Editing a minibinder against dihydroneopterin aldolase

The target is dihydroneopterin aldolase from Hyphomicrobiaceae, a member of an enzyme family involved in folate biosynthesis. The binder is a 70-residue miniprotein.

Target sequence: MITGNLLKDPQTSSGMTVAADKILVRGLSVDAFVGVHDFEHDKRQNLSIDIEITTVSDYARLVRETGRYISYGDAVKFVRDIAGSDRHIELVETWAEEIADFVLQNELVASVAVTVLKTEIFAEAAGVGITIERQSQ

Starting binder sequence: SREEERREILKEYSEKLKKINVTMDVDKNGKLTFVARLREGDESEDARRRQWKRMLALINQLSEELRAVQ

Here is the predicted structure of the unmutated complex.
Amino acid sequence: MITGNLLKDPQTSSGMTVAADKILVRGLSVDAFVGVHDFEHDKRQNLSIDIEITTVSDYARLVRETGRYISYGDAVKFVRDIAGSDRHIELVETWAEEIADFVLQNELVASVAVTVLKTEIFAEAAGVGITIERQSQ
Amino acid sequence: SREEERREILKEYSEKLKKINVTMDVDKNGKLTFVARLREGDESEDARRRQWKRMLALINQLSEELRAVQ
Repeated sequence: MITGNLLKDPQTSSGMTVAADKILVRGLSVDAFVGVHDFEHDKRQNLSIDIEITTVSDYARLVRETGRYISYGDAVKFVRDIAGSDRHIELVETWAEEIADFVLQNELVASVAVTVLKTEIFAEAAGVGITIERQSQ
Repeated sequence: SREEERREILKEYSEKLKKINVTMDVDKNGKLTFVARLREGDESEDARRRQWKRMLALINQLSEELRAVQ
């Protein structure tokens, strides 16, 4: 019998295995210089950004014991700082990669999925973009 | 009917987009989203640019067909 095993949920520690938690940023809207065409260099375009962070197992316990945590606010600030700068990023993939790299600096992150959508390309669409997923080493 | 034809067009293009690793979905407001997926261990910048261009071409074709059945 597994000692200390309780019903699994993302907030509960058990004796054998503990599920990872998820930390979500959904629908973060920023205006940024993006795109490969010459006409895109003078005008910011709207991006909708989702960030899904999967924590290491037993995250809640580690936060309690160490005081370290994953700050979604820092990820939001990182995105806003790029968007508010004069930097032009040609590909939405580069946007996603830089966000993922930033998030993965935290040792408590096991993986991250980042979706970046251009929202203004087609009137019929809420967005067109990409998703990447990256694992911690 | 117009609605049946619309659904068939969306299904056809969903299949075409899936072949180039693009997911077409409908949000809660009935609007379409198009998301390209990046494969782990993939890709040259040229391959990503080609996927992006193919995706946009298919979306433009879809848009034209949907307007034709309104």

The site centres on a target strand that includes Gly127 to Thr131. It is flanked by a loop carrying Phe122 to Ala126 and by a partly helical stretch around Glu90 to Glu93. The starting binder pairs its second strand with the target strand through backbone hydrogen bonds and lays its second helix alongside.

All structures and outcomes here come from a structural model and are plausible but untested predictions. Each design makes an edit to the baseline, meaning the best binder so far, and is compared with it.

Design 1. Consequence of K31L: predicted binding is preserved. Lys31, on the binder's second strand, hydrogen bonds to the backbone of target Ala123 and rests against Ala126. Leucine keeps the Ala126 contact, but its side chain cannot form the hydrogen bond. Elsewhere, binder Leu38 comes into contact with target Glu93. The loss appears tolerable in this setting, but there is no net benefit, and the baseline keeps Lys31.

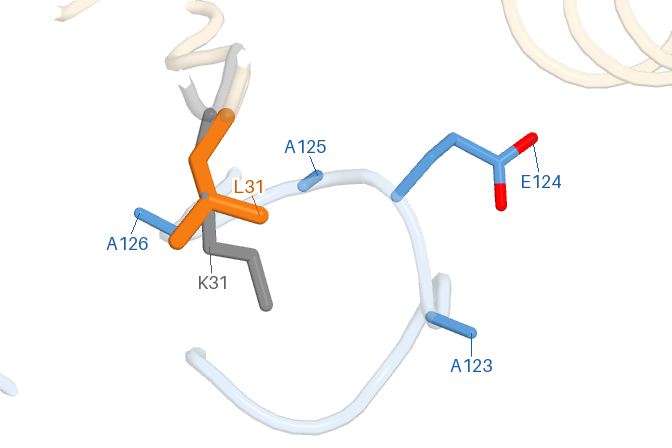
The K31L edit beside target Ala123, Glu124, Ala125 and Ala126, with the old side chain in gray, the new one in orange and target residues in blue. Each close-up shows one of several predicted models, with close polar atoms joined by dashes; the discussion ignores those that don't recur across predictions.

Design 2. Annotation for D27N: probably a neutral change in modelled binding. Position 27 lies on the binder's first strand, where aspartate and asparagine both only graze target Ala126. Removing a charge while keeping the shape seems to matter little this far out on the rim. The edit is not carried forward.

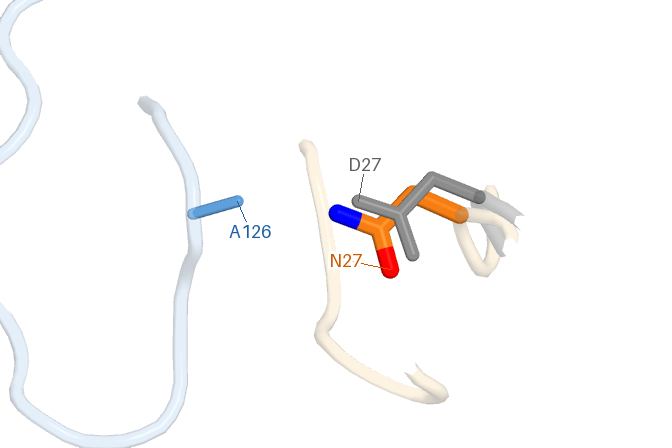
The D27N edit near target Ala126.

Design 3. Looking at R48K, the predicted binding verdict is favorable. Arg48, on the binder's second helix, lies against target Glu93 and forms a salt bridge with it. Lysine still touches Glu93, adds contact with Leu91, and makes its salt bridge with Glu97 instead. A further salt bridge appears between binder Glu43 and target Arg134. The slimmer side chain may fit this acidic patch better, setting its carbon chain against the leucine while its tip still finds a carboxylate. R48K enters the baseline.

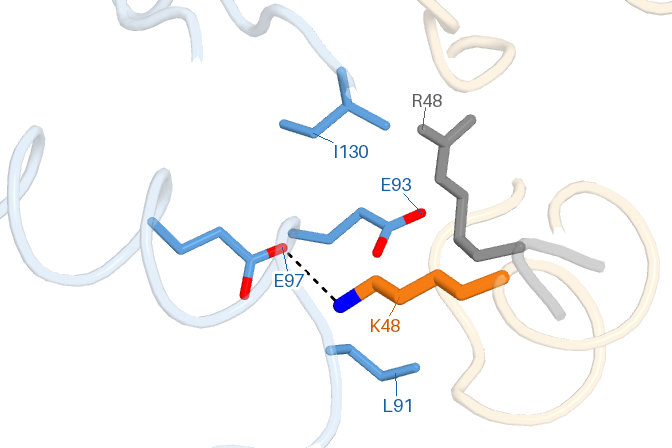
The R48K edit with target Leu91, Glu93, Glu97 and Ile130.

Design 4. All told, the K48M variant is predicted to bind the target more weakly. Methionine preserves the contacts that binder Lys48 makes with target Leu91 and Glu93, but it has no charge to offer Glu97. Since the two side chains are similar in length, the comparison suggests that the positive tip matters and that nonpolar contact alone does not replace it. Lys48 stays.

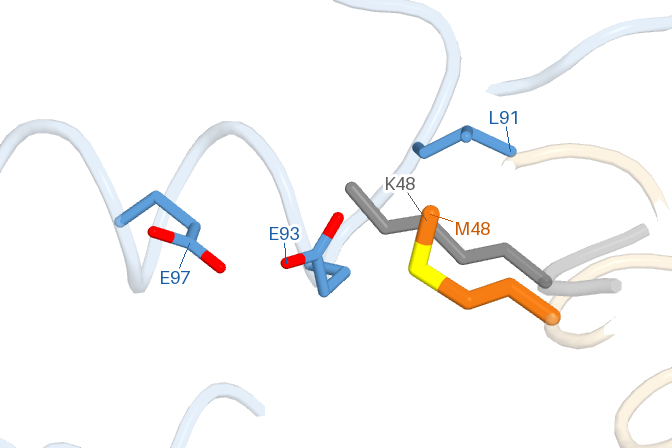
The K48M edit with target Leu91, Glu93 and Glu97.

Design 5. Introduced into the baseline, V35I produces no net change in computed binding. Val35 sits in the binder's pairing strand, against target Ile130 and Thr131. Isoleucine keeps both and extends to Leu117, which binder Thr33 now also touches. Both residues are hydrophobic and branched at the beta carbon, which suits a strand, and the extra reach apparently adds little. The baseline keeps valine.

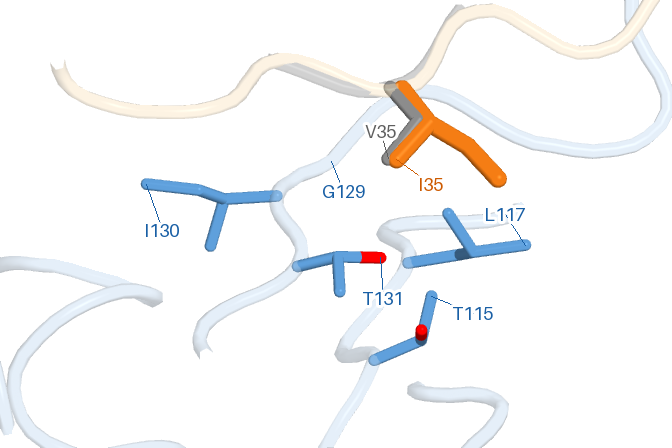
The V35I edit among target Thr115, Leu117, Ile130 and Thr131.

Design 6. Binding-wise, the E45A variant is predicted to be impaired. In the baseline, Glu45 on the binder's second helix only brushes target Leu91, and alanine makes no lasting contact with the target. The salt bridge from binder Glu43 to target Arg134 also disappears. So faint a direct contact hardly explains the outcome, and the effect may be indirect. The edit is dropped.

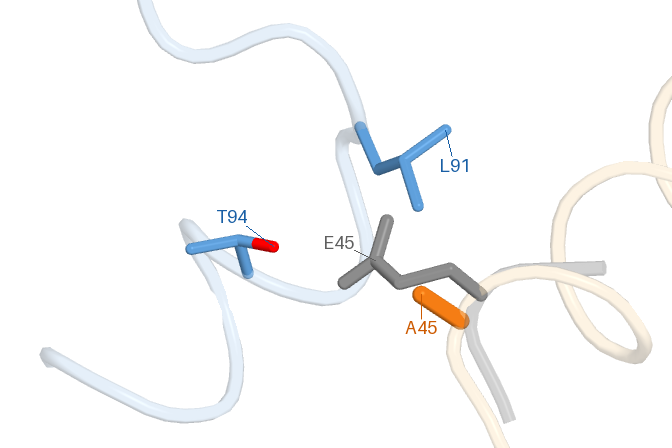
The E45A edit near target Leu91 and Thr94.

Design 7. Consequence of E45F: predicted binding is weakened. Phenylalanine settles against target Leu91, where binder Glu45 makes only a glancing contact, so the contacts do not account for the decline. A small and a large nonpolar replacement now both fare worse. One possibility is that the glutamate's charge helps organize this end of the binder helix, near Lys48 and Arg49. Glu45 stays.

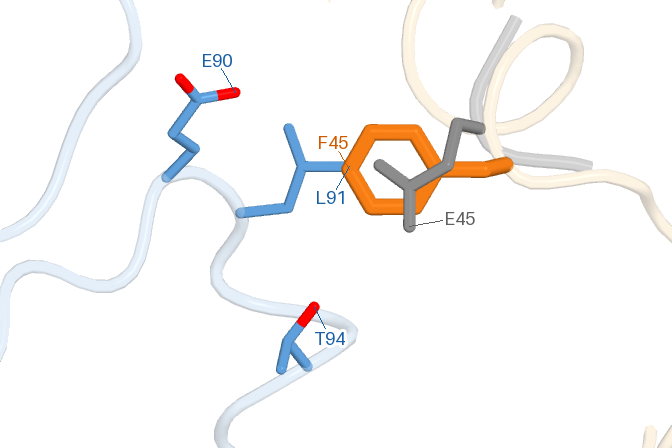
The E45F edit near target Glu90, Leu91 and Thr94.

Design 8. Annotation for I59F: probably a much worse binder, according to the model. Ile59, on the second helix, fits against target Phe122 and Val128. Phenylalanine touches the same residues, but its surroundings rearrange. Binder Phe34 and Leu62 gain contact with target Phe122 while Leu56 loses it, and binder Leu32 meets target Ala125. Hydrogen bonds from binder Lys31 and Leu32 to the backbone of target Ala123 and Glu124, respectively, are lost. The ring is likely too bulky for this space and disturbs the fit along the target loop. Ile59 stays.

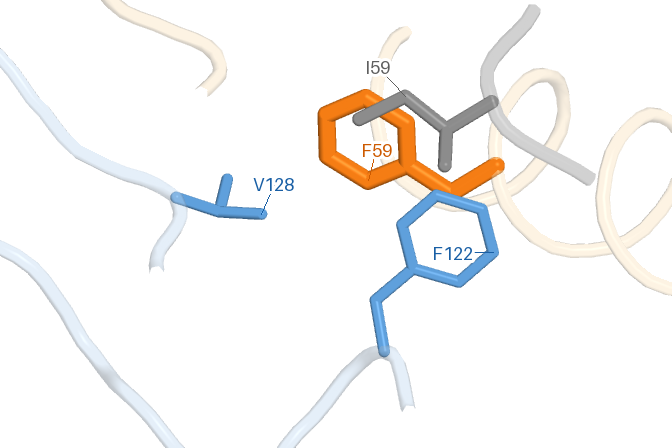
The I59F edit against target Phe122 and Val128.

Design 9. Looking at V35Q, the predicted binding verdict is strongly unfavorable. Glutamine on the binder strand hydrogen bonds to target Thr131 and touches Thr115, but gives up valine's close fit against Ile130 and Thr131. Binder Arg49 gains contact with target Leu91, while binder Glu43 and Asn60 lose their links to target Arg134 and Phe122. With valine and isoleucine about equal here, the likely lesson is that a hydrogen bond is a poor substitute for a branched hydrophobic side chain. Val35 stays.

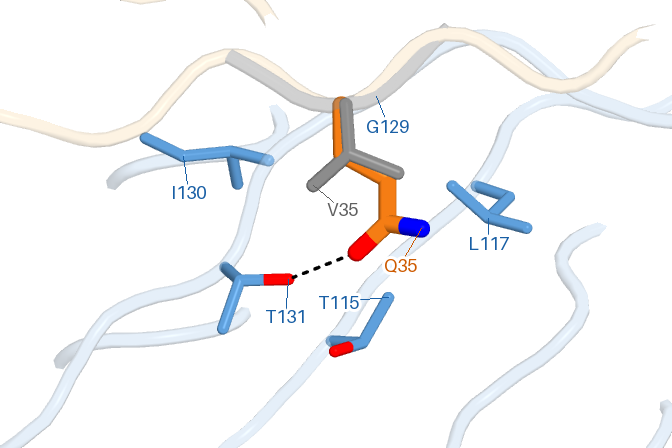
The V35Q edit among target Thr115, Leu117, Ile130 and Thr131.

Design 10. All told, the L38H variant is expected to bind the target more weakly. Leu38 lies in the loop just after the binder's pairing strand and leans on target Glu93. Histidine keeps that contact and adds a hydrogen bond to Glu93, while the salt bridge from binder Glu43 to target Arg134 is lost. The new bond evidently brings no net reward, perhaps because the rigid ring sits awkwardly in the loop. The edit is dropped.

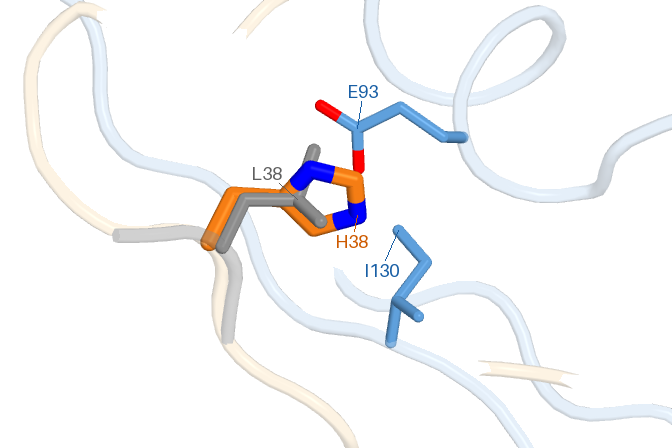
The L38H edit with target Glu93 and Ile130.

Design 11. Introduced into the baseline, which now carries R48K, K31L produces a loss in predicted binding. Leucine again forfeits the hydrogen bond to the backbone of target Ala123, this time touching Glu124 as well as Ala126. Binder Arg37 gains a salt bridge with target Glu133. The same edit is neutral in design 1, and the contacts do not clearly explain the difference. The lysine's hydrogen bond may be a modest asset whose value depends on context. Lys31 stays.

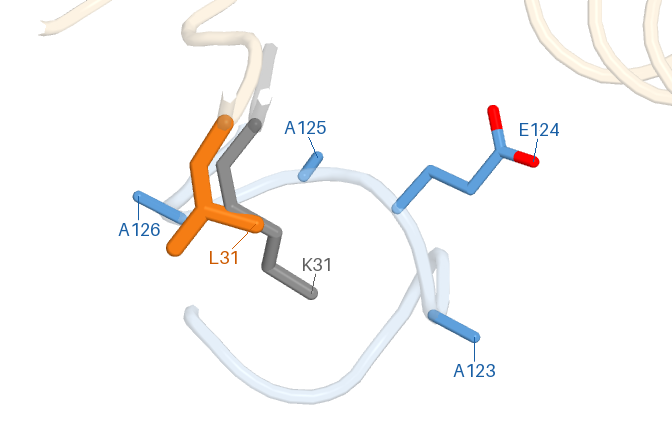
The K31L edit beside target Ala123, Glu124, Ala125 and Ala126.

Design 12. Binding-wise, the I59A variant is impaired in the model. Alanine on the binder helix still touches target Phe122 but no longer reaches Val128. Binder Leu32 gains contact with target Ala125, but binder Trp52 loses target Ile121, and the bridge from binder Glu43 to target Arg134 goes too. Alanine probably underfills the space that phenylalanine overfills, with crowding the more costly of the two. Ile59 stays.

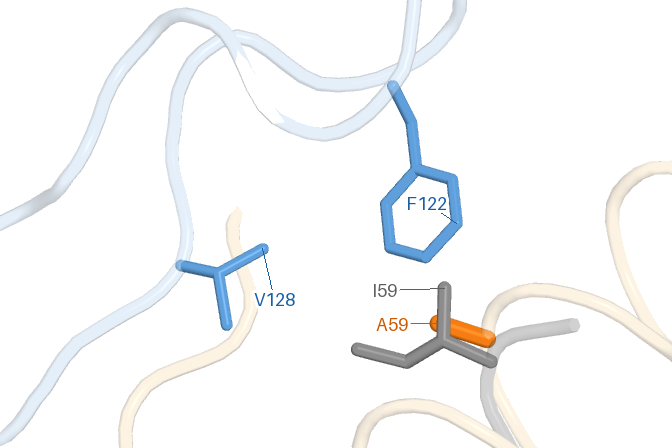
The I59A edit with target Phe122 and Val128.

Design 13. Consequence of L38N: computed binding is preserved. Like histidine, asparagine in this binder loop touches target Glu93 and hydrogen bonds to it, and it also makes a backbone hydrogen bond with Thr131. Binder Arg49 gains contact with target Leu91. The smaller side chain may sit more comfortably than histidine at the end of the strand pairing. The bridge from binder Glu43 to target Arg134 is lost here without a net penalty, so its loss alone is a doubtful explanation for earlier declines. The baseline keeps Leu38.

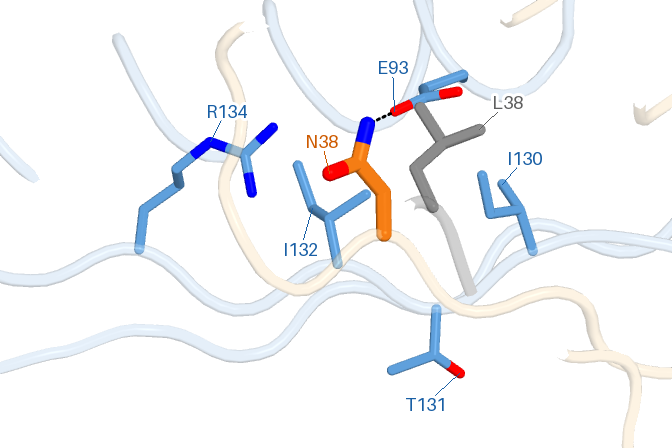
The L38N edit with target Glu93, Thr131, Ile132 and Arg134.

Design 14. Annotation for S63I: probably a better binder, by prediction. Ser63, toward the end of the binder's second helix, hydrogen bonds to target Glu124. Isoleucine gives up that bond and instead nestles against both Glu124 and Phe122. It lies one helical turn from binder Ile59, so it plausibly extends the hydrophobic cover over the target's aromatic ring. That seems worth more than a hydrogen bond that must compete with water. S63I joins R48K in the baseline.

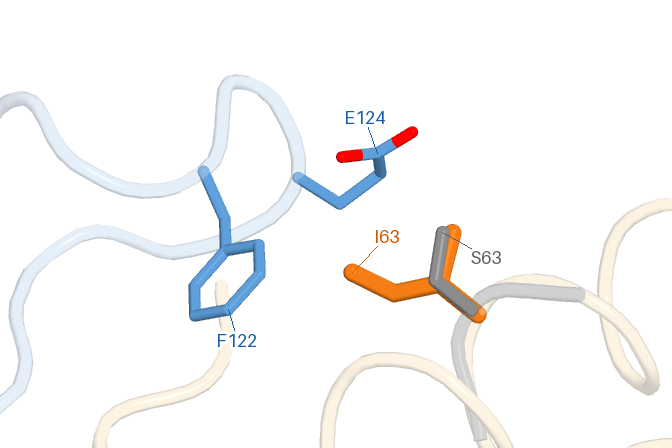
The S63I edit with target Phe122 and Glu124.

Design 15. Looking at N60E, the modelled binding verdict is neutral. Asn60 on the binder helix touches target Phe122, and glutamate does the same. Binder Thr33 picks up contact with target Ala126. The added charge finds no salt-bridge partner on the target, and either polar side chain seems adequate beside the ring. The baseline keeps Asn60.

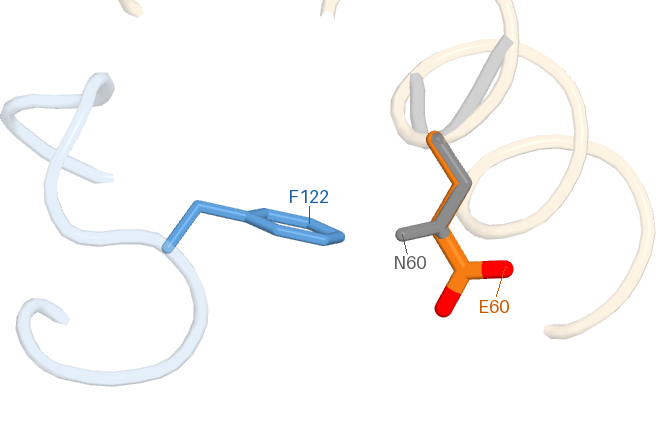
The N60E edit next to target Phe122.

Design 16. All told, the A36R variant is predicted to bind the target much more strongly. Ala36, in the binder's pairing strand, makes backbone hydrogen bonds with target Gly129 and Thr131 and touches Ile130. Arginine keeps the backbone bonds and trades the Ile130 contact for a salt bridge with Glu93. Binder Thr33 gains contact with target Leu117, and binder Lys31 loses contact with target Ala126. Target Glu93 lost its salt bridge to binder position 48 with R48K, so the gain likely comes from giving it a new partner while Lys48 serves Glu97. A36R enters the baseline.

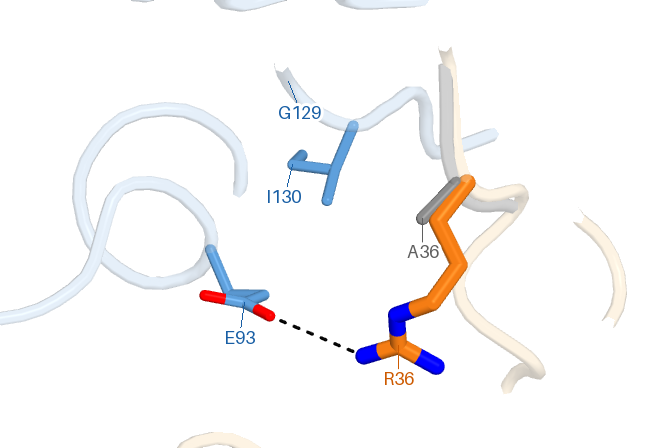
The A36R edit with target Glu93, Gly129 and Ile130.

Design 17. Introduced into the baseline, I63S produces a loss in predicted binding. Restoring serine to the binder helix recovers the hydrogen bond to target Glu124 but removes isoleucine's snug contact with Phe122 and Glu124. A salt bridge from binder Arg67 to target Glu124 is lost as well. This reversal agrees with design 14 and indicates that isoleucine remains useful with Arg36 present. Ile63 stays.

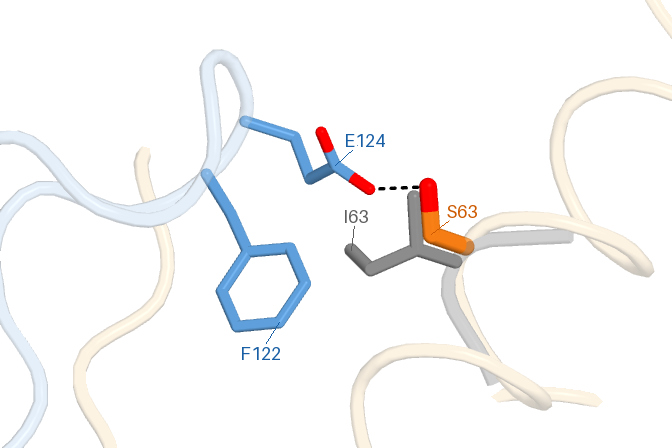
The I63S edit with target Phe122 and Glu124.

The best binder overall is design 16, which carries A36R/R48K/S63I. It is predicted to bind much more strongly than the starting binder, and its interface is modelled with confidence.

Final binder sequence: SREEERREILKEYSEKLKKINVTMDVDKNGKLTFVRRLREGDESEDAKRRQWKRMLALINQLIEELRAVQ

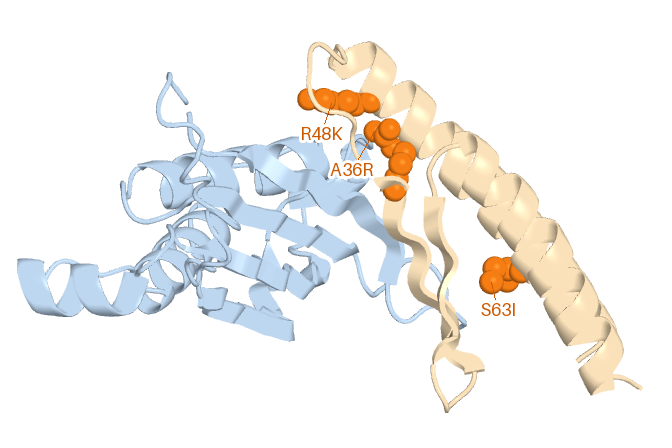
The whole final complex, with the target in pale blue, the binder in pale orange and the side chains changed by A36R/R48K/S63I as orange spheres.

For this target, the predictions favor a binder built on strand pairing, with the backbone of binder Leu32, Phe34, Arg36 and Leu38 bonded along target Glu124 to Thr131. Position 35 is best kept branched and hydrophobic, as valine or isoleucine, against target Ile130 and Thr131. Binder Phe34, Trp52 and Met55 cover target Val128 and its surroundings, although no edit tests them.

The predictions also favor positive charges facing the target's acidic helix, with binder Arg36 at Glu93 and binder Lys48 at Glu97. Around target Phe122, they favor medium-sized aliphatic side chains, with isoleucine at binder positions 59 and 63. Binder Lys31 and Glu45 are worth keeping, though the reasons are less clear, while positions 27, 38 and 60 accept the small or polar replacements Asn27, Asn38 and Glu60.

The predictions argue most strongly against phenylalanine at binder position 59 and glutamine at 35. They also disfavor alanine at 59, methionine at 48, histidine at 38, serine at 63 and either nonpolar replacement tried at 45. An added hydrogen bond or contact is not enough by itself here, and the favored edits are those that match the target's local charge and available space.